Design review of a minibinder against an ATPase subunit N-terminal domain

The starting design is an 81-residue helical minibinder that rests its second and third helices on the target, the ATPase F1/V1/A1 complex alpha/beta subunit N-terminal domain-containing protein from an Armatimonadota bacterium. The target sequence may be just one domain of that protein. All structures and binding outcomes here are computed predictions, not measurements.

Target: MVVGKIWRISGPLVIAENMKGAQVYEVVEVGDEALIGEIIGLEGDRAIIQVYEDTGGLTVGEKVVGTGKPLLPY

Starting design: SQREEGEALARRFQVEAFRLIERLYEAGEIDEDLVEKGRLIFFLIFAKPPSSPEEARRAMRRWKRVFGRAVAHRAALARAQ

Predicted complex (target, then binder):
């Protein structure tokens, strides 16, 4: 499980650092609110993330968590 | 209890969500990758069982919004190519 930090926010795009081991198209949780996004590109330790929820409450330095494939409890 | 009602509603929402995903796939509107992502997004949003029916409804509205944007984003990328 990869844990990085928001480095830059630009509208719906978030760039996260410390994202070694993350994969393009991986679904991620962005920020303390765990907003849902998807990695659309990787450059070194940084991931470029398309966030699918409103990013207005995010700040630089908040965590970014790469996700596994959790099963829903039933 | 409120928690039991929320959890029951979440189970009904999963059926509803996964049926919608299946219909979109059968209609050719999404591919297999987006099917799996729609299901994953549902599991992420519902990972913590809702403690009330209102929480379950909020979670379902959130899922619809997020999945809808993921579908729209994929469609926009396809048109750009």

On the binder's second helix, Lys37 pairs with target Glu38, Leu40 lies against target Val27, and Ile41, Leu44 and Ile45 gather around target Ile36. On its third helix, Val66, Arg69, Ala70 and His73 line target Tyr52, while Arg62 and Arg74 form salt bridges with target Glu53 and Glu38, respectively. Each trial mutates the parent sequence, meaning the best design up to that point.

Trial 1. The p.Tyr25Arg variant is predicted to bind about as well as the parent sequence. Binder position 25 sits on the first helix, where neither tyrosine nor arginine makes lasting contact with the target, which probably explains the indifference. The mutation is not kept.

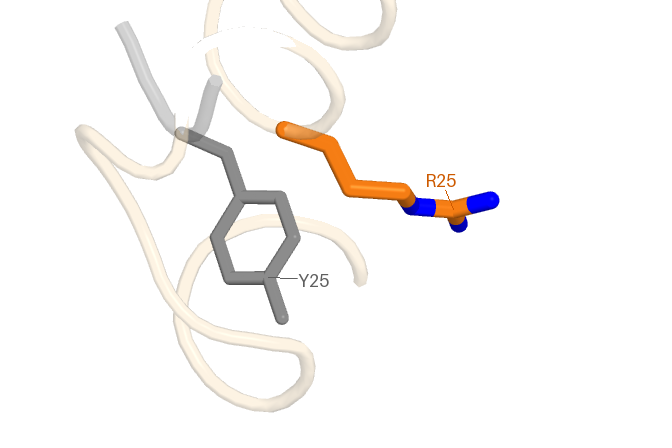
Binder mutation p.Tyr25Arg, with the old side chain gray and the new one orange; target residues, blue in close-ups, are too distant to appear. Throughout, dashed lines are the polar contacts of just the one model drawn; the discussion ignores those that don't recur across predictions.

Trial 2. The modelled grip of the p.Lys37Leu variant neither tightens nor loosens. Binder Lys37 lies against target Tyr25, Val27 and Glu38, with a hydrogen bond to the Tyr25 backbone and a salt bridge to Glu38. Leucine gives all this up and touches target Leu71 instead, so a hydrophobic contact apparently can substitute for the polar ones. Lys37 stays.

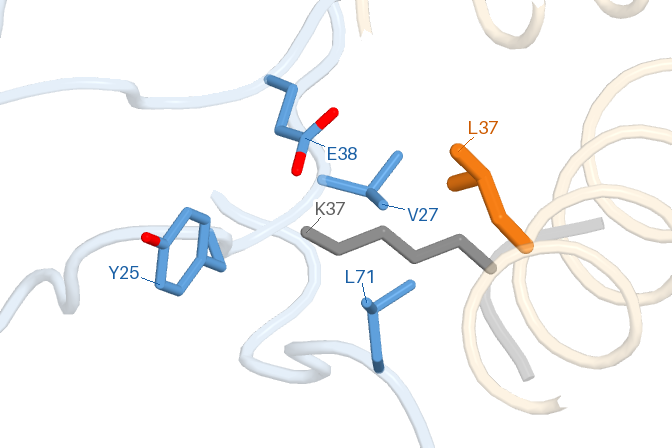
Mutation p.Lys37Leu with target Tyr25, Val27, Glu38 and Leu71.

Trial 3. Predicted binding with p.Leu44Ala worsens. Binder Leu44 rests on target Ile36 and Thr67, and the alanine variant has no reliable placement on the target. A methyl group is probably too short to cover that patch, and Leu44 is retained.

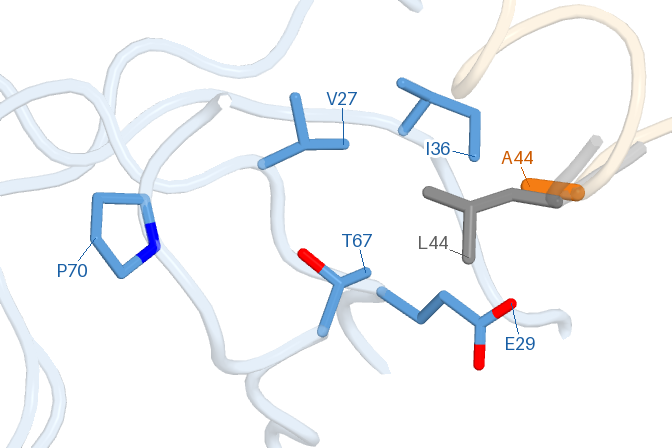
Mutation p.Leu44Ala with target Val27, Glu29, Ile36, Thr67 and Pro70.

Trial 4. The binder is altered by p.His73Arg, and its computed grip stays about as it was. Binder His73 lies against target Gln50 and Tyr52 and hydrogen-bonds to Gln50. Arginine loses the bond but still covers both residues and reaches target Ile40, apparently an even trade. The parent sequence stands.

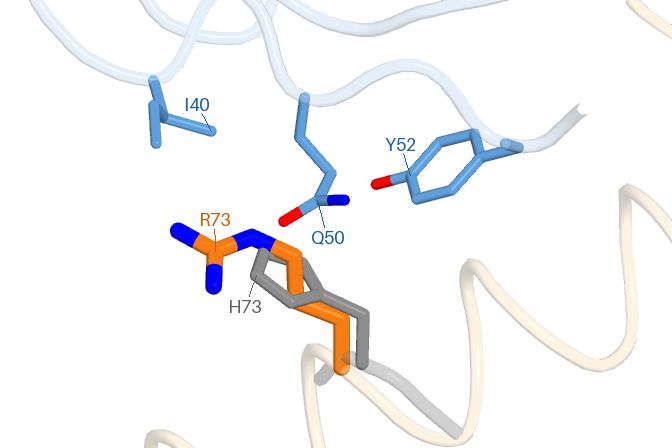
Mutation p.His73Arg with target Ile40, Gln50 and Tyr52.

Trial 5. For the binder carrying p.Arg62Leu, predicted association is strongly disfavored relative to the parent sequence. Binder Arg62 forms a salt bridge with target Glu53 and a hydrogen bond to the backbone of target Ala34, both in loops. A leucine side chain can do neither, which may be why no dependable binding mode emerges. The mutation is dropped.

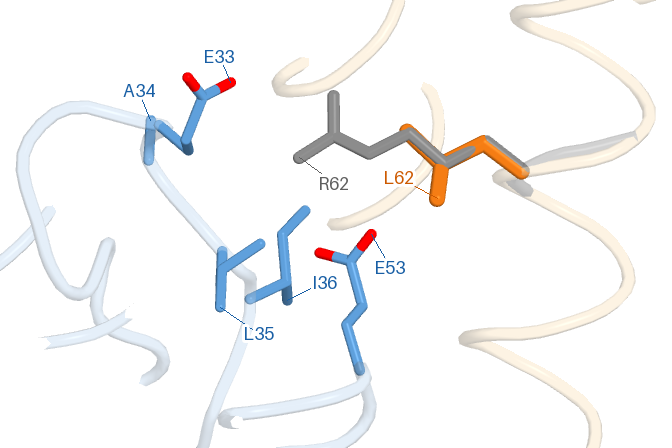
Mutation p.Arg62Leu, overlaid on the earlier design's pose, with target Glu33, Ala34, Leu35, Ile36 and Glu53.

Trial 6. Modelled engagement of the target by the p.Arg62Tyr variant falls sharply, and its position on the target is uncertain. Tyrosine can donate a hydrogen bond but has no positive charge to offer target Glu53. Together with the leucine result, this suggests that the site needs arginine's charge and flexible reach, so binder Arg62 remains.

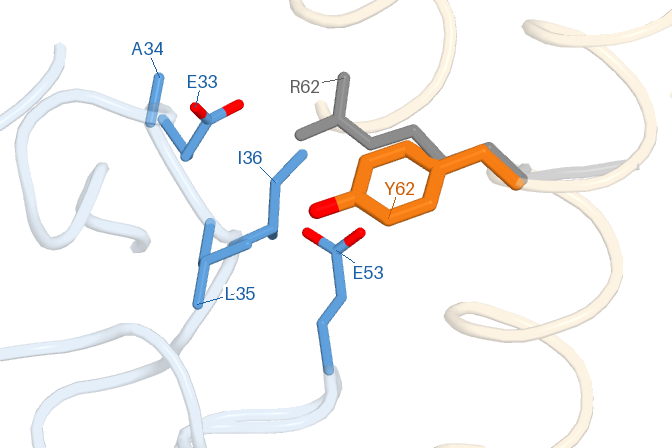
Mutation p.Arg62Tyr, overlaid on the earlier design's pose, with target Glu33, Ala34, Leu35, Ile36 and Glu53.

Trial 7. The p.Val66Leu variant is predicted to be a much weaker binder than the parent sequence. Binder Val66 nestles among target Ile36, Tyr52 and Glu53, whereas the leucine variant finds no convincing fit. Both side chains are hydrophobic, so the likely problem is extra length in a tight space. Val66 is kept.

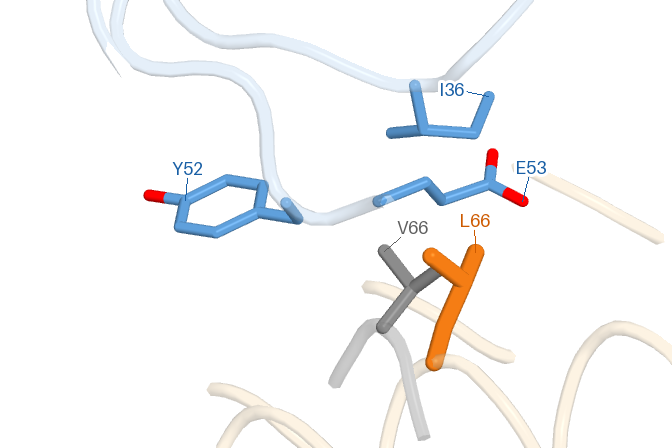
Mutation p.Val66Leu with target Ile36, Tyr52 and Glu53.

Trial 8. The predicted grip of the p.Leu40Lys variant tightens. Binder Leu40 touches only target Val27. Lysine preserves that contact, extends to target Thr67 and hydrogen-bonds to it. Its hydrocarbon stem seems to do leucine's job while the amine finds a polar partner. This variant becomes the parent sequence.

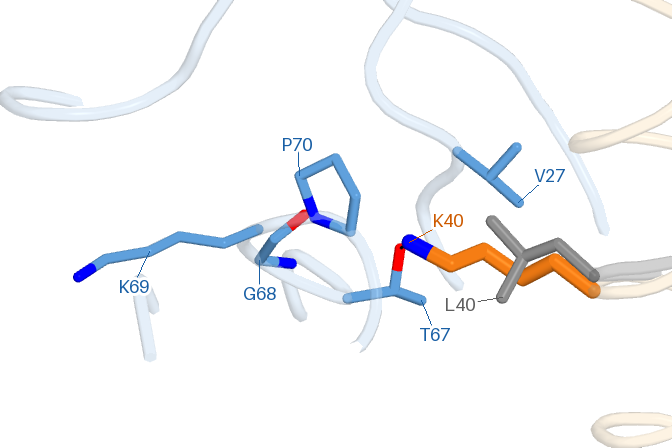
Mutation p.Leu40Lys with target Val27, Thr67, Gly68, Lys69 and Pro70.

Trial 9. Computed binding with p.Leu44Phe worsens greatly. Where binder Leu44 fits against target Ile36 and Thr67, phenylalanine leaves the complex without a well-defined arrangement. Since alanine also fares poorly, the position appears to want a medium-sized aliphatic group, and the mutation is discarded.

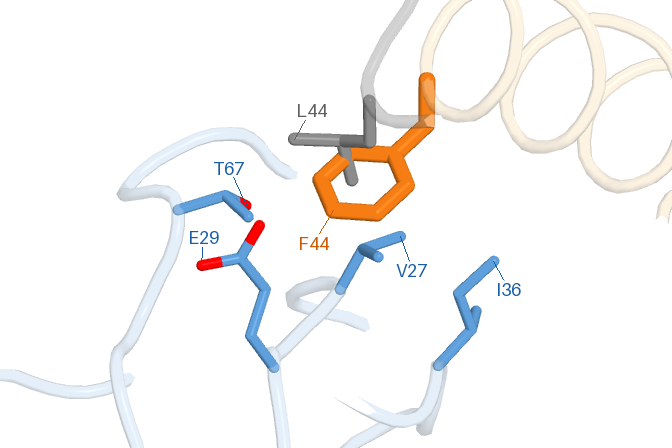
Mutation p.Leu44Phe with target Val27, Glu29, Ile36 and Thr67.

Trial 10. The binder is altered by p.Arg62Tyr again, now alongside Lys40, and its predicted grip is greatly loosened. Once more there is no trustworthy placement. The gain on the second helix evidently cannot make up for losing the arginine's links to target Ala34 and Glu53, and binder Arg62 stays.

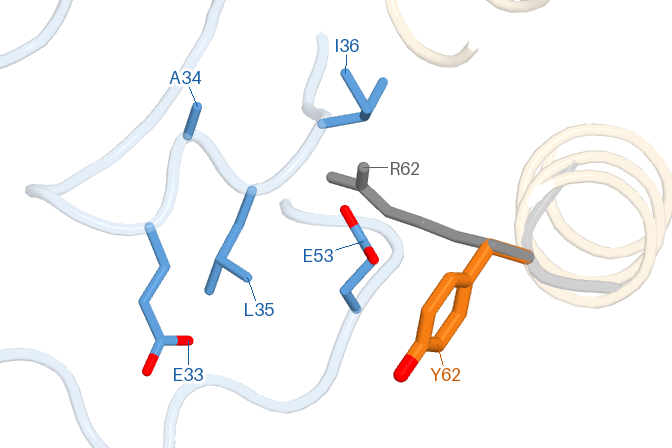
Mutation p.Arg62Tyr, overlaid on the earlier design's pose, with target Glu33, Ala34, Leu35, Ile36 and Glu53.

Trial 11. For the binder carrying p.His73Asp, modelled association is heavily disfavored. In the current parent sequence, His73 covers target Gln50 and Tyr52 and hydrogen-bonds to Tyr52; with aspartate, the docking is unresolved. Arginine was tolerated here, so aspartate's short reach, its negative charge near an acidic surface, or both may be responsible. His73 is retained.

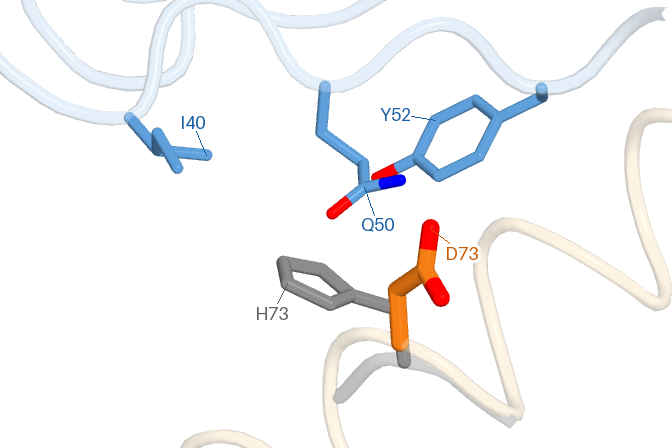
Mutation p.His73Asp, overlaid on the earlier design's pose, with target Ile40, Gln50 and Tyr52.

Trial 12. Predicted engagement by the p.Leu44Tyr variant drops steeply. No reliable arrangement replaces the contacts of binder Leu44 with target Ile36 and Thr67. As with phenylalanine, a rigid ring is probably too bulky, and the added hydroxyl brings no rescue. The parent sequence is unchanged.

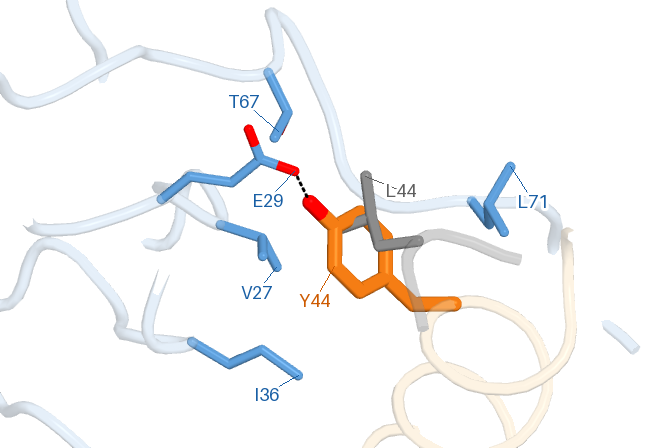
Mutation p.Leu44Tyr with target Val27, Glu29, Ile36, Thr67 and Leu71.

Trial 13. The p.Lys37Glu variant is a weaker binder than the parent sequence in the prediction. Glutamate still touches target Val27 but loses the hydrogen bond to target Tyr25 and puts a negative charge beside target Glu38. Nearby, binder Ile45 takes over from Leu44 against target Ile36. Leucine shed the same polar bonds without penalty, so repulsion is a likelier cause than their loss alone. The mutation is not kept.

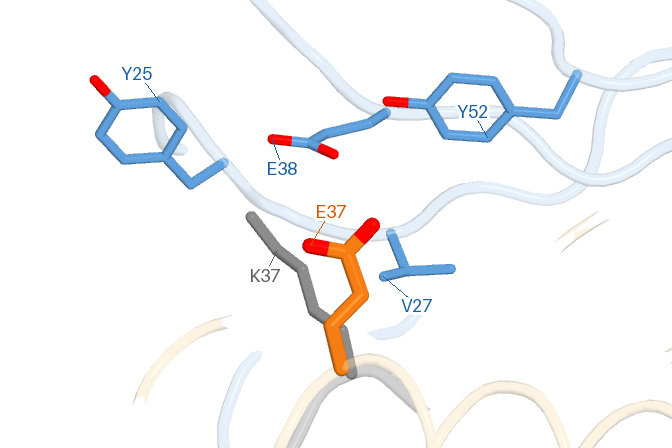
Mutation p.Lys37Glu with target Tyr25, Val27, Glu38 and Tyr52.

Trial 14. The computed grip of the p.Lys37Arg/p.Ala70Leu variant loosens severely. In the parent sequence, Lys37 engages target Tyr25, Val27 and Glu38, and Ala70 on the third helix touches target Tyr52. The double mutant has no settled position. Either larger side chain could crowd the interface, but their effects cannot be separated, and neither is carried forward.

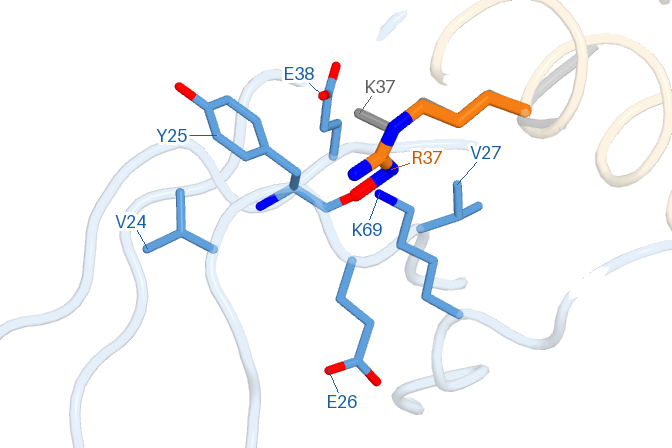
Mutation p.Lys37Arg with target Val24, Tyr25, Glu26, Val27, Glu38 and Lys69.

Trial 15. Predicted binding with p.Ile41Leu worsens markedly. Binder Ile41 sits against target Ile36, while the leucine variant cannot be placed with any certainty. The residues are isomers, so the position of the branch may matter, although the contacts do not explain so large a loss. Ile41 stays.

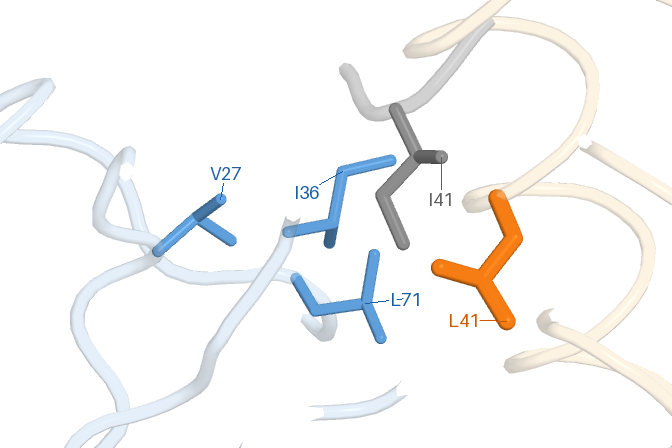
Mutation p.Ile41Leu with target Val27, Ile36 and Leu71.

Trial 16. The binder is altered by p.Ala70Val, and its modelled grip is thereby tightened. Like alanine, valine meets target Tyr52, and its extra methyl groups plausibly fill the space beside the ring better. Binder Arg69 regains a hydrogen bond to the Tyr52 backbone that the starting design had, while binder Val66 loses touch with that residue. Val70 joins Lys40 in the parent sequence.

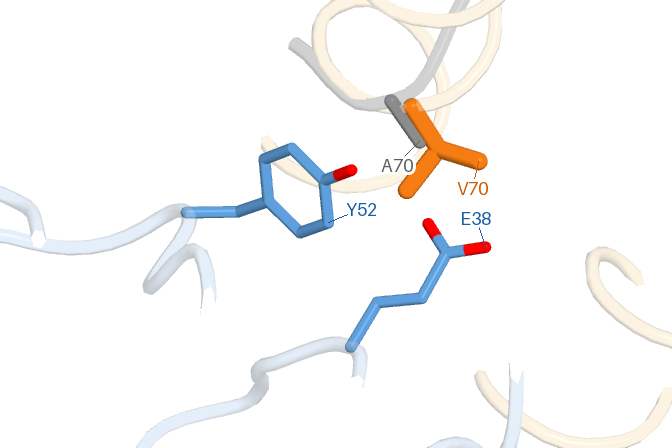
Mutation p.Ala70Val with target Glu38 and Tyr52.

Trial 17. For the binder carrying p.Lys37Ala/p.Arg74Tyr, predicted association is strongly favored over the parent sequence. Both original residues form salt bridges with target Glu38. Now Ala37 leaves target Tyr25, Val27 and Glu38 for Leu71, while Tyr74 hydrogen-bonds to Glu38 and lies against it and target Leu72. The whole binder shifts: its Asp33 meets target Pro73, its Lys40 exchanges contact with target Thr67 for a hydrogen bond to the Pro70 backbone, and its Ile41 moves from target Ile36 to Leu71. Binder Leu44 also leaves Ile36. The gain may come from settling onto this largely nonpolar target loop, but neither mutation can be credited alone. Both are carried forward.

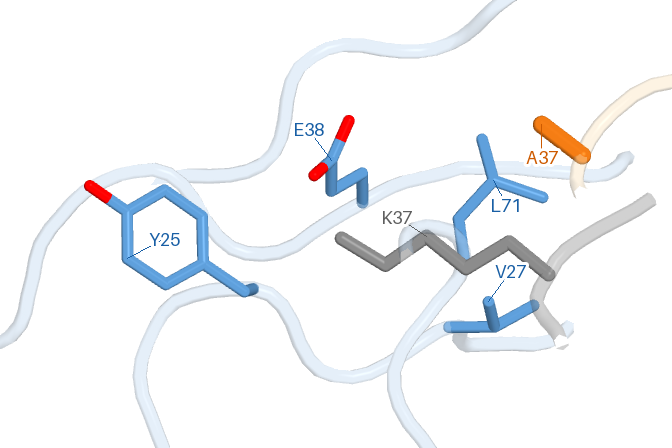
Mutation p.Lys37Ala with target Tyr25, Val27, Glu38 and Leu71.

Trial 18. Computed engagement by the p.Glu36Pro variant strengthens. Binder position 36 touches target Pro73 both before and after, so no new partner explains the gain. Proline may offer a better nonpolar surface, or steady the early part of the second helix. The mutation is kept.

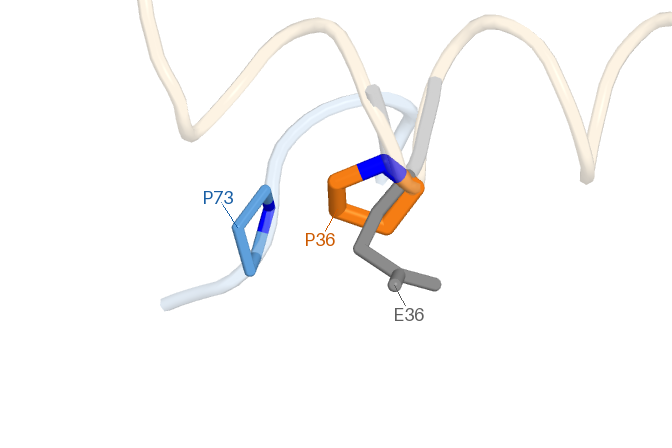
Mutation p.Glu36Pro with target Pro73.

The best design overall carries p.Glu36Pro/p.Lys37Ala/p.Leu40Lys/p.Ala70Val/p.Arg74Tyr. It is predicted to bind far better than the starting design, with a confidently modelled interface.

Final design: SQREEGEALARRFQVEAFRLIERLYEAGEIDEDLVPAGRKIFFLIFAKPPSSPEEARRAMRRWKRVFGRVVAHYAALARAQ

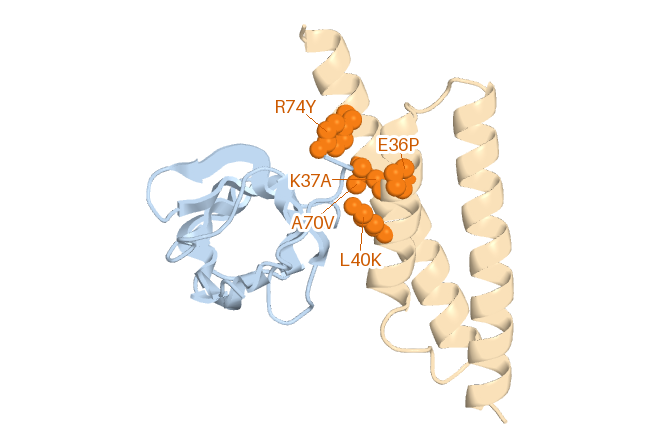
The final complex, with the target pale blue, the binder pale orange and side chains that differ from the start shown as orange spheres.

The predictions favor a binder whose third helix is anchored by Arg62, paired with target Glu53 and the Ala34 backbone. Along that helix they favor compact valines at 66 and 70, the first against target Ile36 and Glu53, the second against target Tyr52 and Leu71. Binder Arg69 flanks Tyr52, and histidine or arginine at 73 covers target Gln50 and Tyr52. Tyrosine at 74 suits target Glu38 and Leu72, at least when paired with alanine at 37.

On the second helix, the predictions favor covering the target's Pro70 to Pro73 loop with nonpolar Pro36, Ala37 and Ile41, with Lys40 bonding to the loop's backbone and Ile45 resting on target Ile36. They disfavor acidic residues at binder positions 37 and 73, leucine or tyrosine at 62, leucine at 41 or 66, and alanine or aromatic rings at 44. These limits all come from before the binder shifted, and Leu44 has no steady target contact in the final design, so they may not all hold in the new arrangement.